Biochemist: Which surface of the target, a DUF4269 domain-containing protein from Alkalibacillus, does this 63-residue minibinder cover?

Target: MFDSLLALKKGSPYQRRAYEAIQKLGVLDELASYDPIVCGTIPLNVHDGDSDLDIIFYVHDLDDFARRLSEAYQSFKSFSLKTIEVKGSAVVKANFYAYGFEFELFGMNQLTTRQNAYLHMMVEAHILMDHPEFMEDVRHLKREGFTTEAAFCECLGLDYQNPFERLKDYGEEHNYI

Starting binder: QSSSSSVSLKDMLARFKEARGKLSDEEFLRRLKRRAKELERAYLFGGDPEEVLERAIERLRAQ

The predicted pose of the binder on its target:
């Protein structure tokens, strides 16, 4: 099973700097009760120069979570927090700069292992384990303006109309998720 | 919960490219990458990817 935090800890120099930033922020300890998982392209090493450090959380009380995020992180550069209603669910997002990285903290009332960010990261990690050569190909396609999911679909030779759904379907078909 | 959509990303990106106008390759690529990031984040975090692209097309045409 892919472990995103371990991948950062033992990865490239950039990934190790991301690991150090997460540790310095203390977010995984501070918000441990929300079952945090580090997600995104940096643990996969297919990031580009403006990739966020994403951390997802399982949150029952979103108003309380928003308050705790503000109390903990509002002093960091460019702190912003939004509560968003999305298709019958509320979510909380906070963004800020710390220790050389832009963090995005995302909370919703869903187990972190069932959130889209986690599921897509797991699919992509399995694809990279099977096709390590795709790492540079994905980076190249992203530099050309593809989303990460579209880049993976192109590398796999998949026909898609919506690459986010197609890649998730691929992961389900292969029992990656 | 998963956000499921039948929106054709390829068709929407073609519309975005048609709205390019006279932007240089570098400027257009910068805007494309910004919109791709917004689209990806909308999809992963429960937003509305079609709305993101429609607004991006409108902003591009307004130039």

Structural biologist: It covers the target's acidic Asp52, Asp54 and Glu104, a patch around Phe106 and His120, and loops and helices from Glu144 to Glu165. All structures and outcomes here are computed predictions, untested by experiment.

Biochemist: What do S8D and L9F do to the binder?

Structural biologist: Together they are expected to enhance affinity, so this mutant becomes the parent sequence. In helix 1, Phe9 keeps leucine's backbone hydrogen bond to target Gln161 and contact with Pro163, leaves Phe164, and adds Phe146, Thr147, Ala150 and Tyr160. Asp8, in the preceding loop, only grazes target Gln161. The ring plausibly fills this largely nonpolar site better, but the pose shifts and neither substitution is isolated.

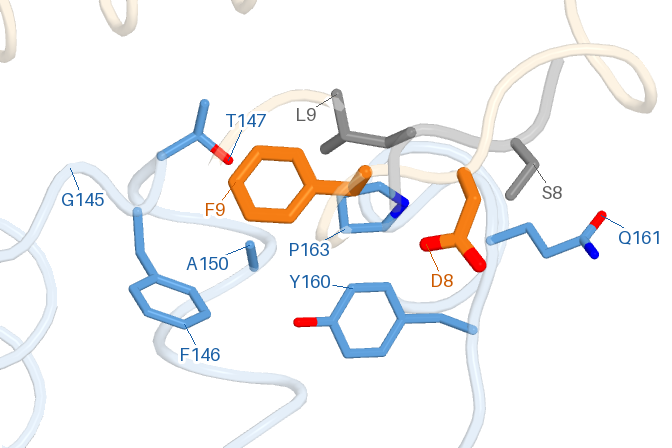
L9F and S8D near target Phe146, Tyr160 and Gln161, with old side chains gray, new ones orange and target residues blue. Throughout, dashed lines are the polar contacts of just the one model drawn; a bond that most other predictions lack is treated as absent in the text.

Biochemist: What about K10I with K37H?

Structural biologist: They are expected to reduce affinity sharply. They remove salt bridges to target Glu154 and Asp52, respectively, but the mutant has no reliable pose to interpret.

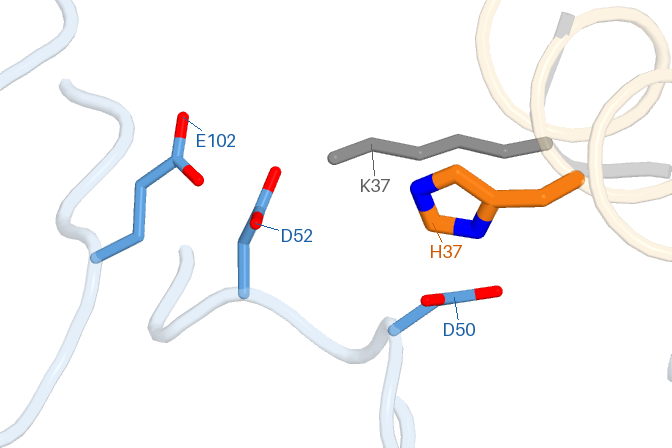
K37H near target Asp50, Asp52 and Glu102.

Biochemist: And L39R, in helix 2?

Structural biologist: A large reduction in affinity is expected. Leu39 rests against target Thr147, where a long, charged side chain may fit poorly. The mutant's placement is too uncertain to confirm that.

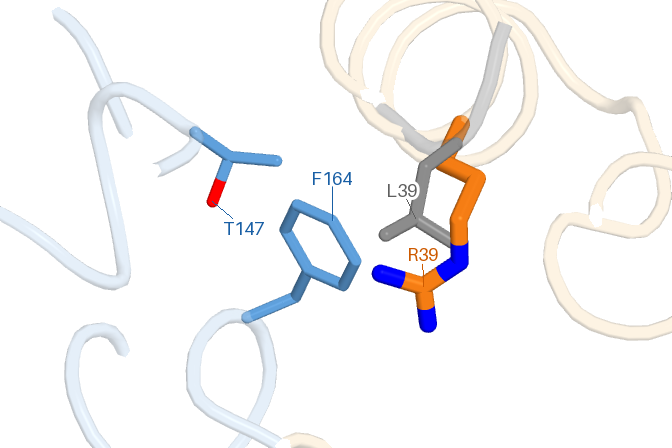
L39R beside target Thr147 and Phe164.

Biochemist: How do V7F and K33R fare?

Structural biologist: This pair is expected to enhance affinity and joins the parent sequence. Both old residues scarcely reach the target. Now the loop residue Phe7 lies against target Asn162 and Pro163, while Arg33 in helix 2 hydrogen-bonds to the backbone of target Arg143. Either gain could contribute.

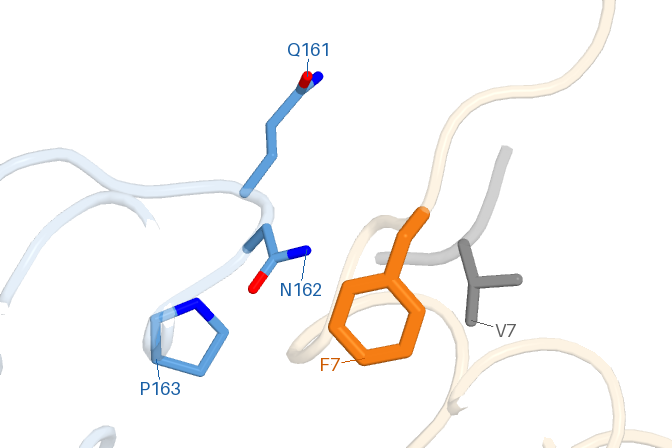
V7F beside target Gln161, Asn162 and Pro163.

Biochemist: What happens with F7M and F9D?

Structural biologist: Expected affinity falls steeply. Met7 only brushes target Gln161, and Asp9 retains just target Pro163. Losing two rings and putting a charge in a nonpolar site probably explains it.

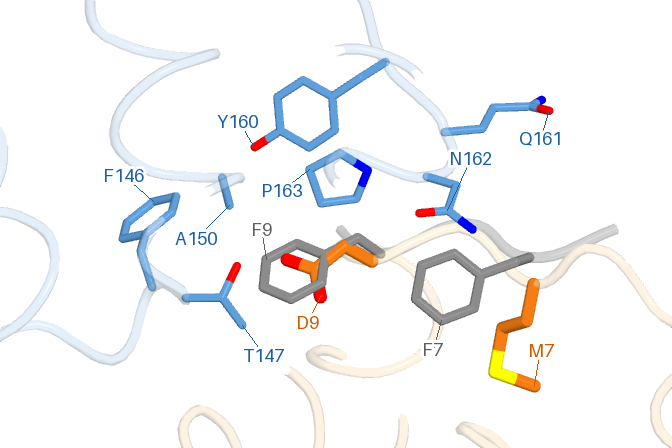
F9D and F7M near target Phe146, Tyr160 and Pro163.

Biochemist: And F45R, in the loop after helix 2?

Structural biologist: It is expected to reduce affinity. Phe45 sits on target Phe106 and Ala117. Arginine keeps the former and pairs with target Glu104, but approaches the target's positive Lys93. Binder Lys37 and Arg41 also lose salt bridges, so the new charge seems to disturb existing pairings.

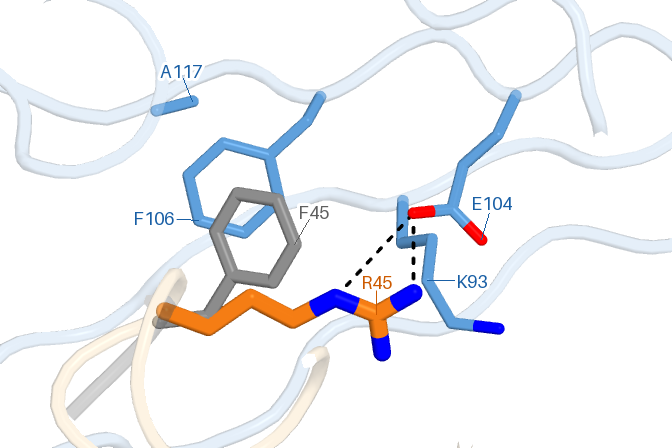
F45R among target Lys93, Glu104, Phe106 and Ala117.

Biochemist: What about R33E with L39F?

Structural biologist: Reduced affinity is expected. Phe39 reaches target Thr147 and Phe164, but Glu33 loses the hydrogen bond to target Arg143. Glutamate cannot donate to a backbone carbonyl, which may outweigh the added packing.

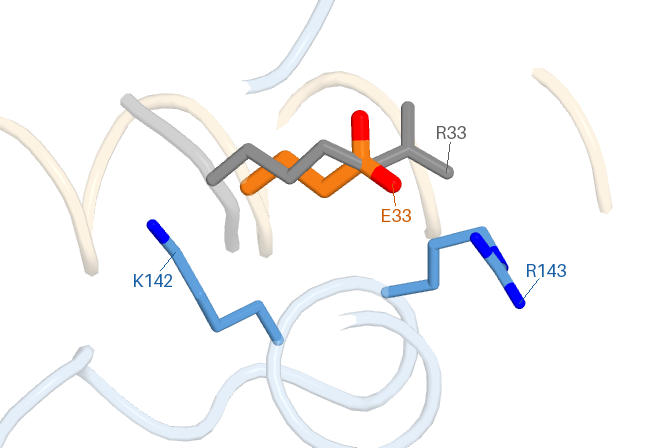
R33E beside target Lys142 and Arg143.

Biochemist: What does A36Y do?

Structural biologist: It is expected to reduce affinity greatly. Either residue touches target Thr147 from helix 2, but with tyrosine, binder Arg33 and Glu40 lose their hydrogen bonds to the target backbone. The ring probably prevents a close approach.

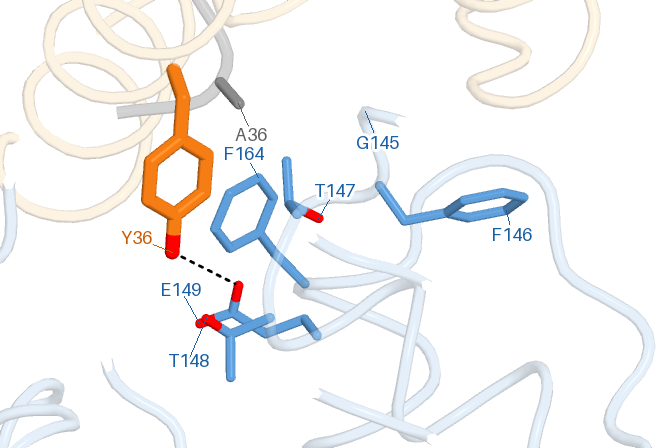
A36Y near target Thr147, Thr148 and Phe164.

Biochemist: And L32H with L44I?

Structural biologist: These helix 2 substitutions are expected to reduce affinity strongly. His32 stays on target Gly145 and adds a hydrogen bond to the Glu144 backbone. Ile44 largely loses leucine's packing against target Asn116 and His120, so branching may matter, though histidine could share the blame.

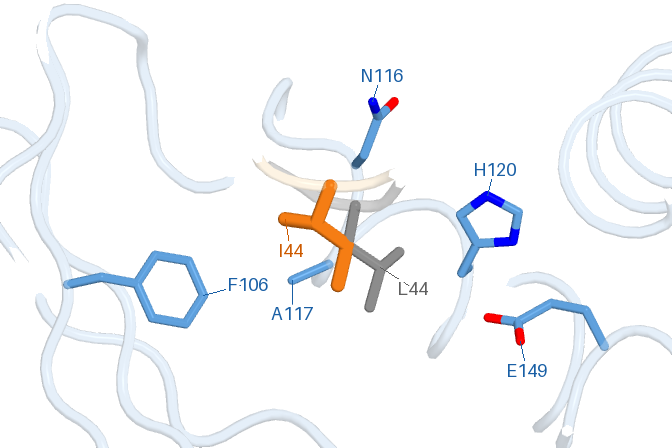
L44I near target Phe106, Asn116 and His120.

Biochemist: How about F45T and G46Y?

Structural biologist: They are expected to reduce affinity. Tyr46 gives the loop new contacts with target Ile84 and Val86, while Thr45 keeps target Phe106 but loses Ala117. Binder Arg41 also loses its bridge to target Asp54. The gains apparently fail to compensate.

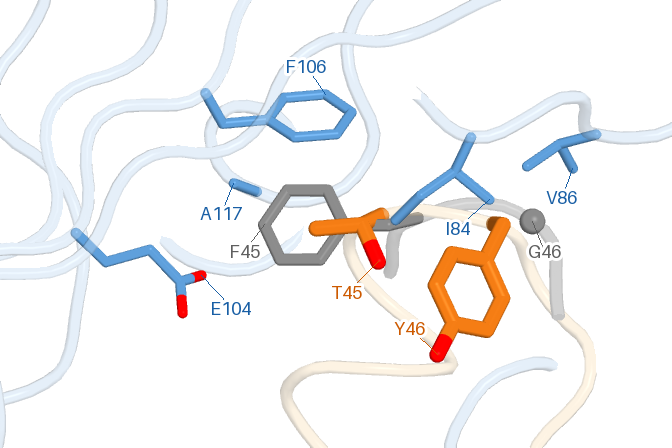
F45T and G46Y near target Ile84, Val86, Phe106 and Ala117.

Biochemist: What does K37M do?

Structural biologist: Affinity is expected to drop sharply, and no dependable pose emerges. Methionine cannot replace the salt bridge from helix 2 to target Asp52. As with the histidine mutant, losing positive charge beside this acidic loop is a plausible cause.

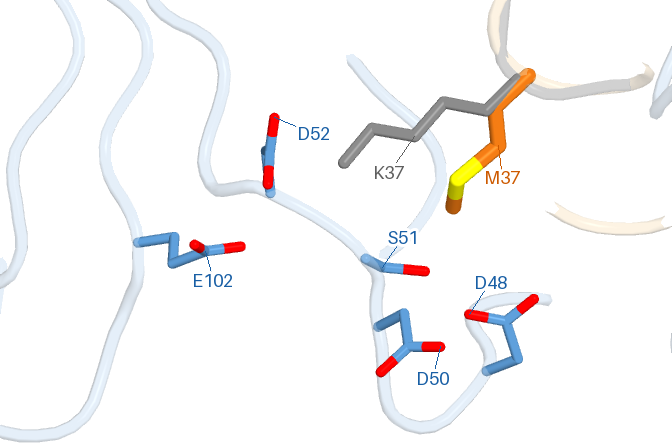
K37M, laid onto the parent sequence's pose, near target Asp48, Asp50 and Asp52.

Biochemist: And K10P?

Structural biologist: It is expected to enhance affinity and enters the parent sequence. Pro10 gives up the salt bridge to target Glu154, keeps Tyr160 and adds Gln161, which now also hydrogen-bonds to binder Asp8. Proline often suits a helix's first turn and may steady this segment. Binder Lys37 loses its bridge to target Asp52, so that particular pairing seems dispensable.

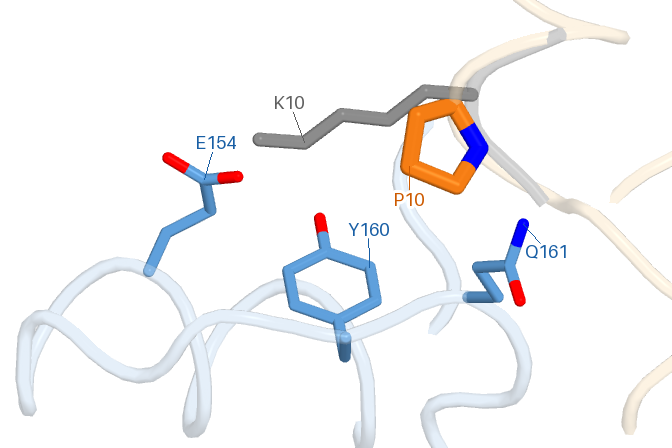
K10P beside target Glu154, Tyr160 and Gln161.

Biochemist: What about S4N with L44N?

Structural biologist: A large loss of affinity is expected. Asn4, in the opening loop, gains a backbone hydrogen bond to target Asn162. Asn44, however, loses target His120 and only skims Asn116, suggesting that leucine's packing is missed.

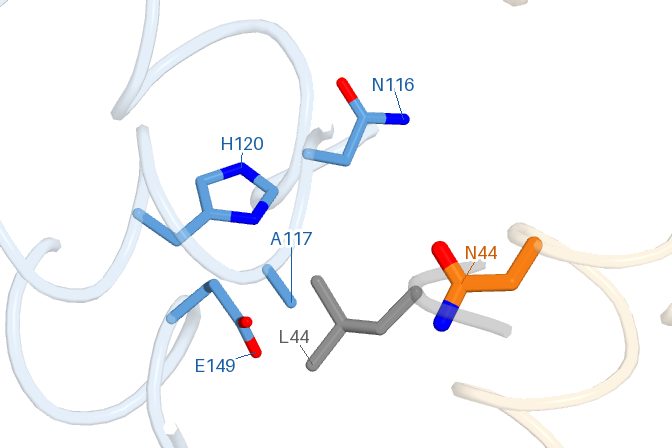
L44N near target Asn116, Ala117 and His120.

Biochemist: And S5A with P10K?

Structural biologist: This mutant is expected to reduce affinity. Loop position 5 makes no lasting contact either way. Lys10 regains target Glu154, but binder Asp8 loses its hydrogen bond to target Gln161, consistent with undoing proline's benefit.

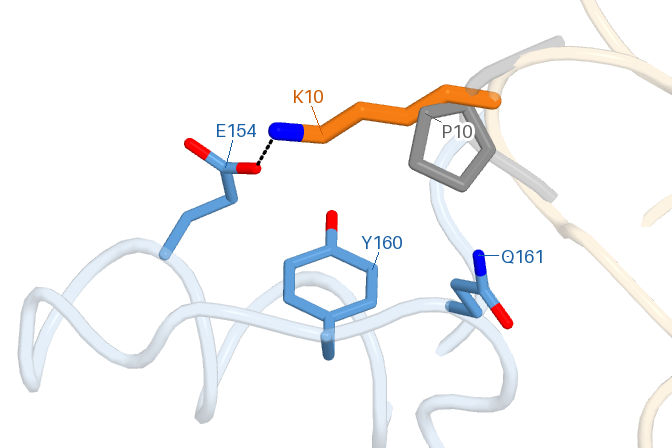
P10K beside target Glu154, Tyr160 and Gln161.

Biochemist: What does F45R do in the present parent sequence?

Structural biologist: Here it is expected to reduce affinity severely. It removes a ring lying against target Asp54, Phe106 and Ala117, and the mutant cannot be placed reliably enough to say more.

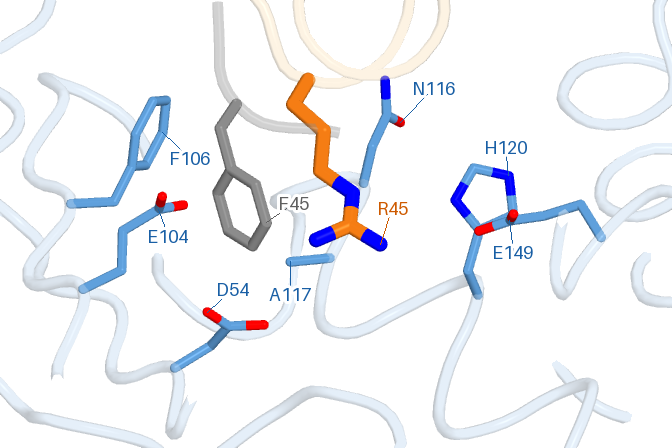
F45R near target Asp54, Phe106 and Ala117.

Biochemist: How do P10K and L29R fare?

Structural biologist: Much lower affinity is expected. Lys10 again trades target Gln161 for Glu154. In helix 2, Arg29 loses leucine's contact with target Glu144, and binder Arg33 swaps its hydrogen bond to target Arg143 for a bridge to Asp50. That rearrangement may compound the loss of proline.

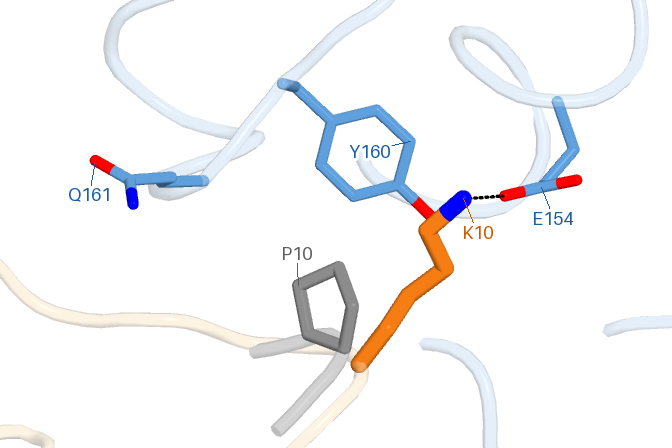
P10K with target Glu154, Tyr160 and Gln161.

Biochemist: What about L44N with P49L?

Structural biologist: They are expected to reduce affinity greatly. Asn44 replaces leucine's packing with a contact to target Ala117 and hydrogen bonds to His120 and Glu149. Leu49, in helix 3, newly reaches target Phe164. These contacts do not readily explain the loss.

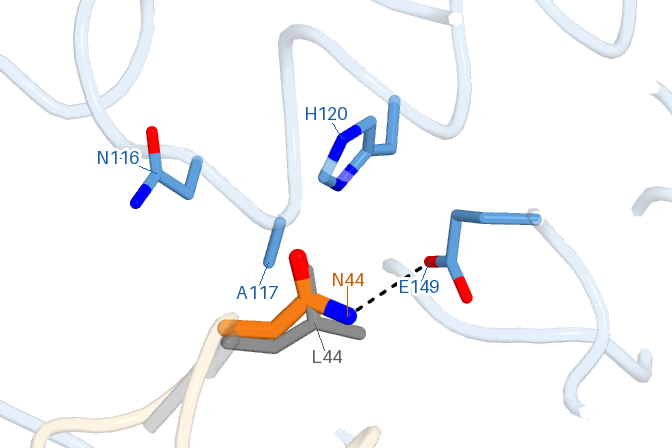
L44N among target Ala117, His120 and Glu149.

Biochemist: And L44N with F45R?

Structural biologist: The pair is expected to reduce affinity steeply. Asn44 leaves target Asn116 and His120 for Ala117, while Arg45 bridges to target Glu104 but sits against like-charged Lys93. Polar residues seem poor replacements here, though F45R alone already carries a large penalty.

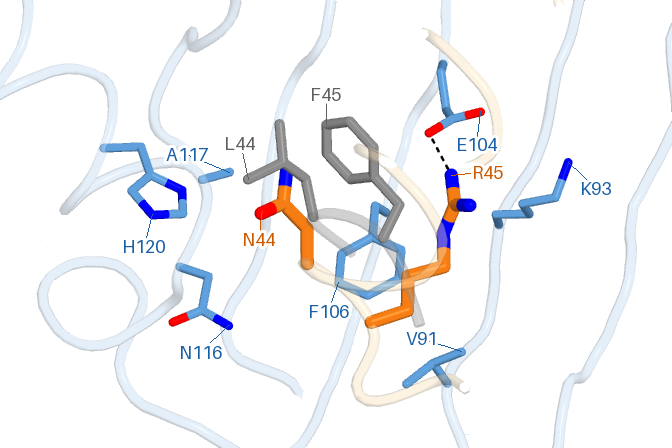
F45R and L44N near target Lys93, Glu104, Phe106 and Ala117.

Biochemist: Which design comes out best overall?

Structural biologist: The one carrying V7F, S8D, L9F, K10P and K33R, with far higher predicted affinity than the start: QSSSSSFDFPDMLARFKEARGKLSDEEFLRRLRRRAKELERAYLFGGDPEEVLERAIERLRAQ

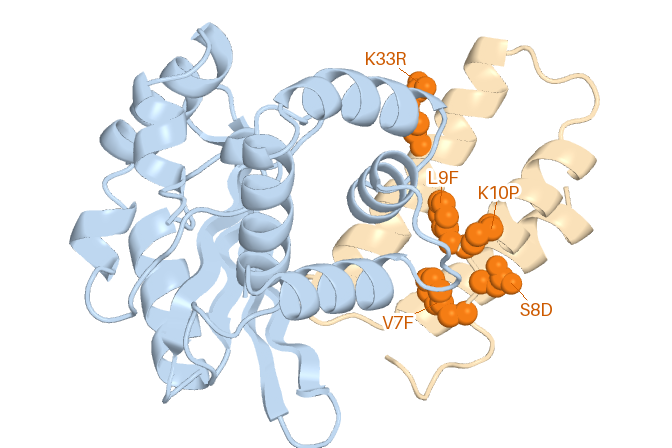
The final complex, with the target pale blue, the binder pale orange and side chains that differ from the start as orange spheres.

Biochemist: So what does this target want from a binder?

Structural biologist: The predictions favor aromatic rings at binder positions 7 and 9 and proline at 10, covering target Phe146 and Tyr160 through Phe164. Along helix 2, they favor Arg33 and Glu40 hydrogen-bonding to the target backbone, a small residue at 36, and positive Lys37 and Arg41 facing the acidic patch. Binder Leu44 and Phe45 supply nonpolar packing around target His120 and Phe106.

They disfavor bulk at 36, neutral replacements at 37, and arginine at 39 or 45. Aspartate at 9 and isoleucine or asparagine at 44 also look unfavorable, though only paired substitutions support that. New polar contacts generally fail to make up for lost packing in these predictions.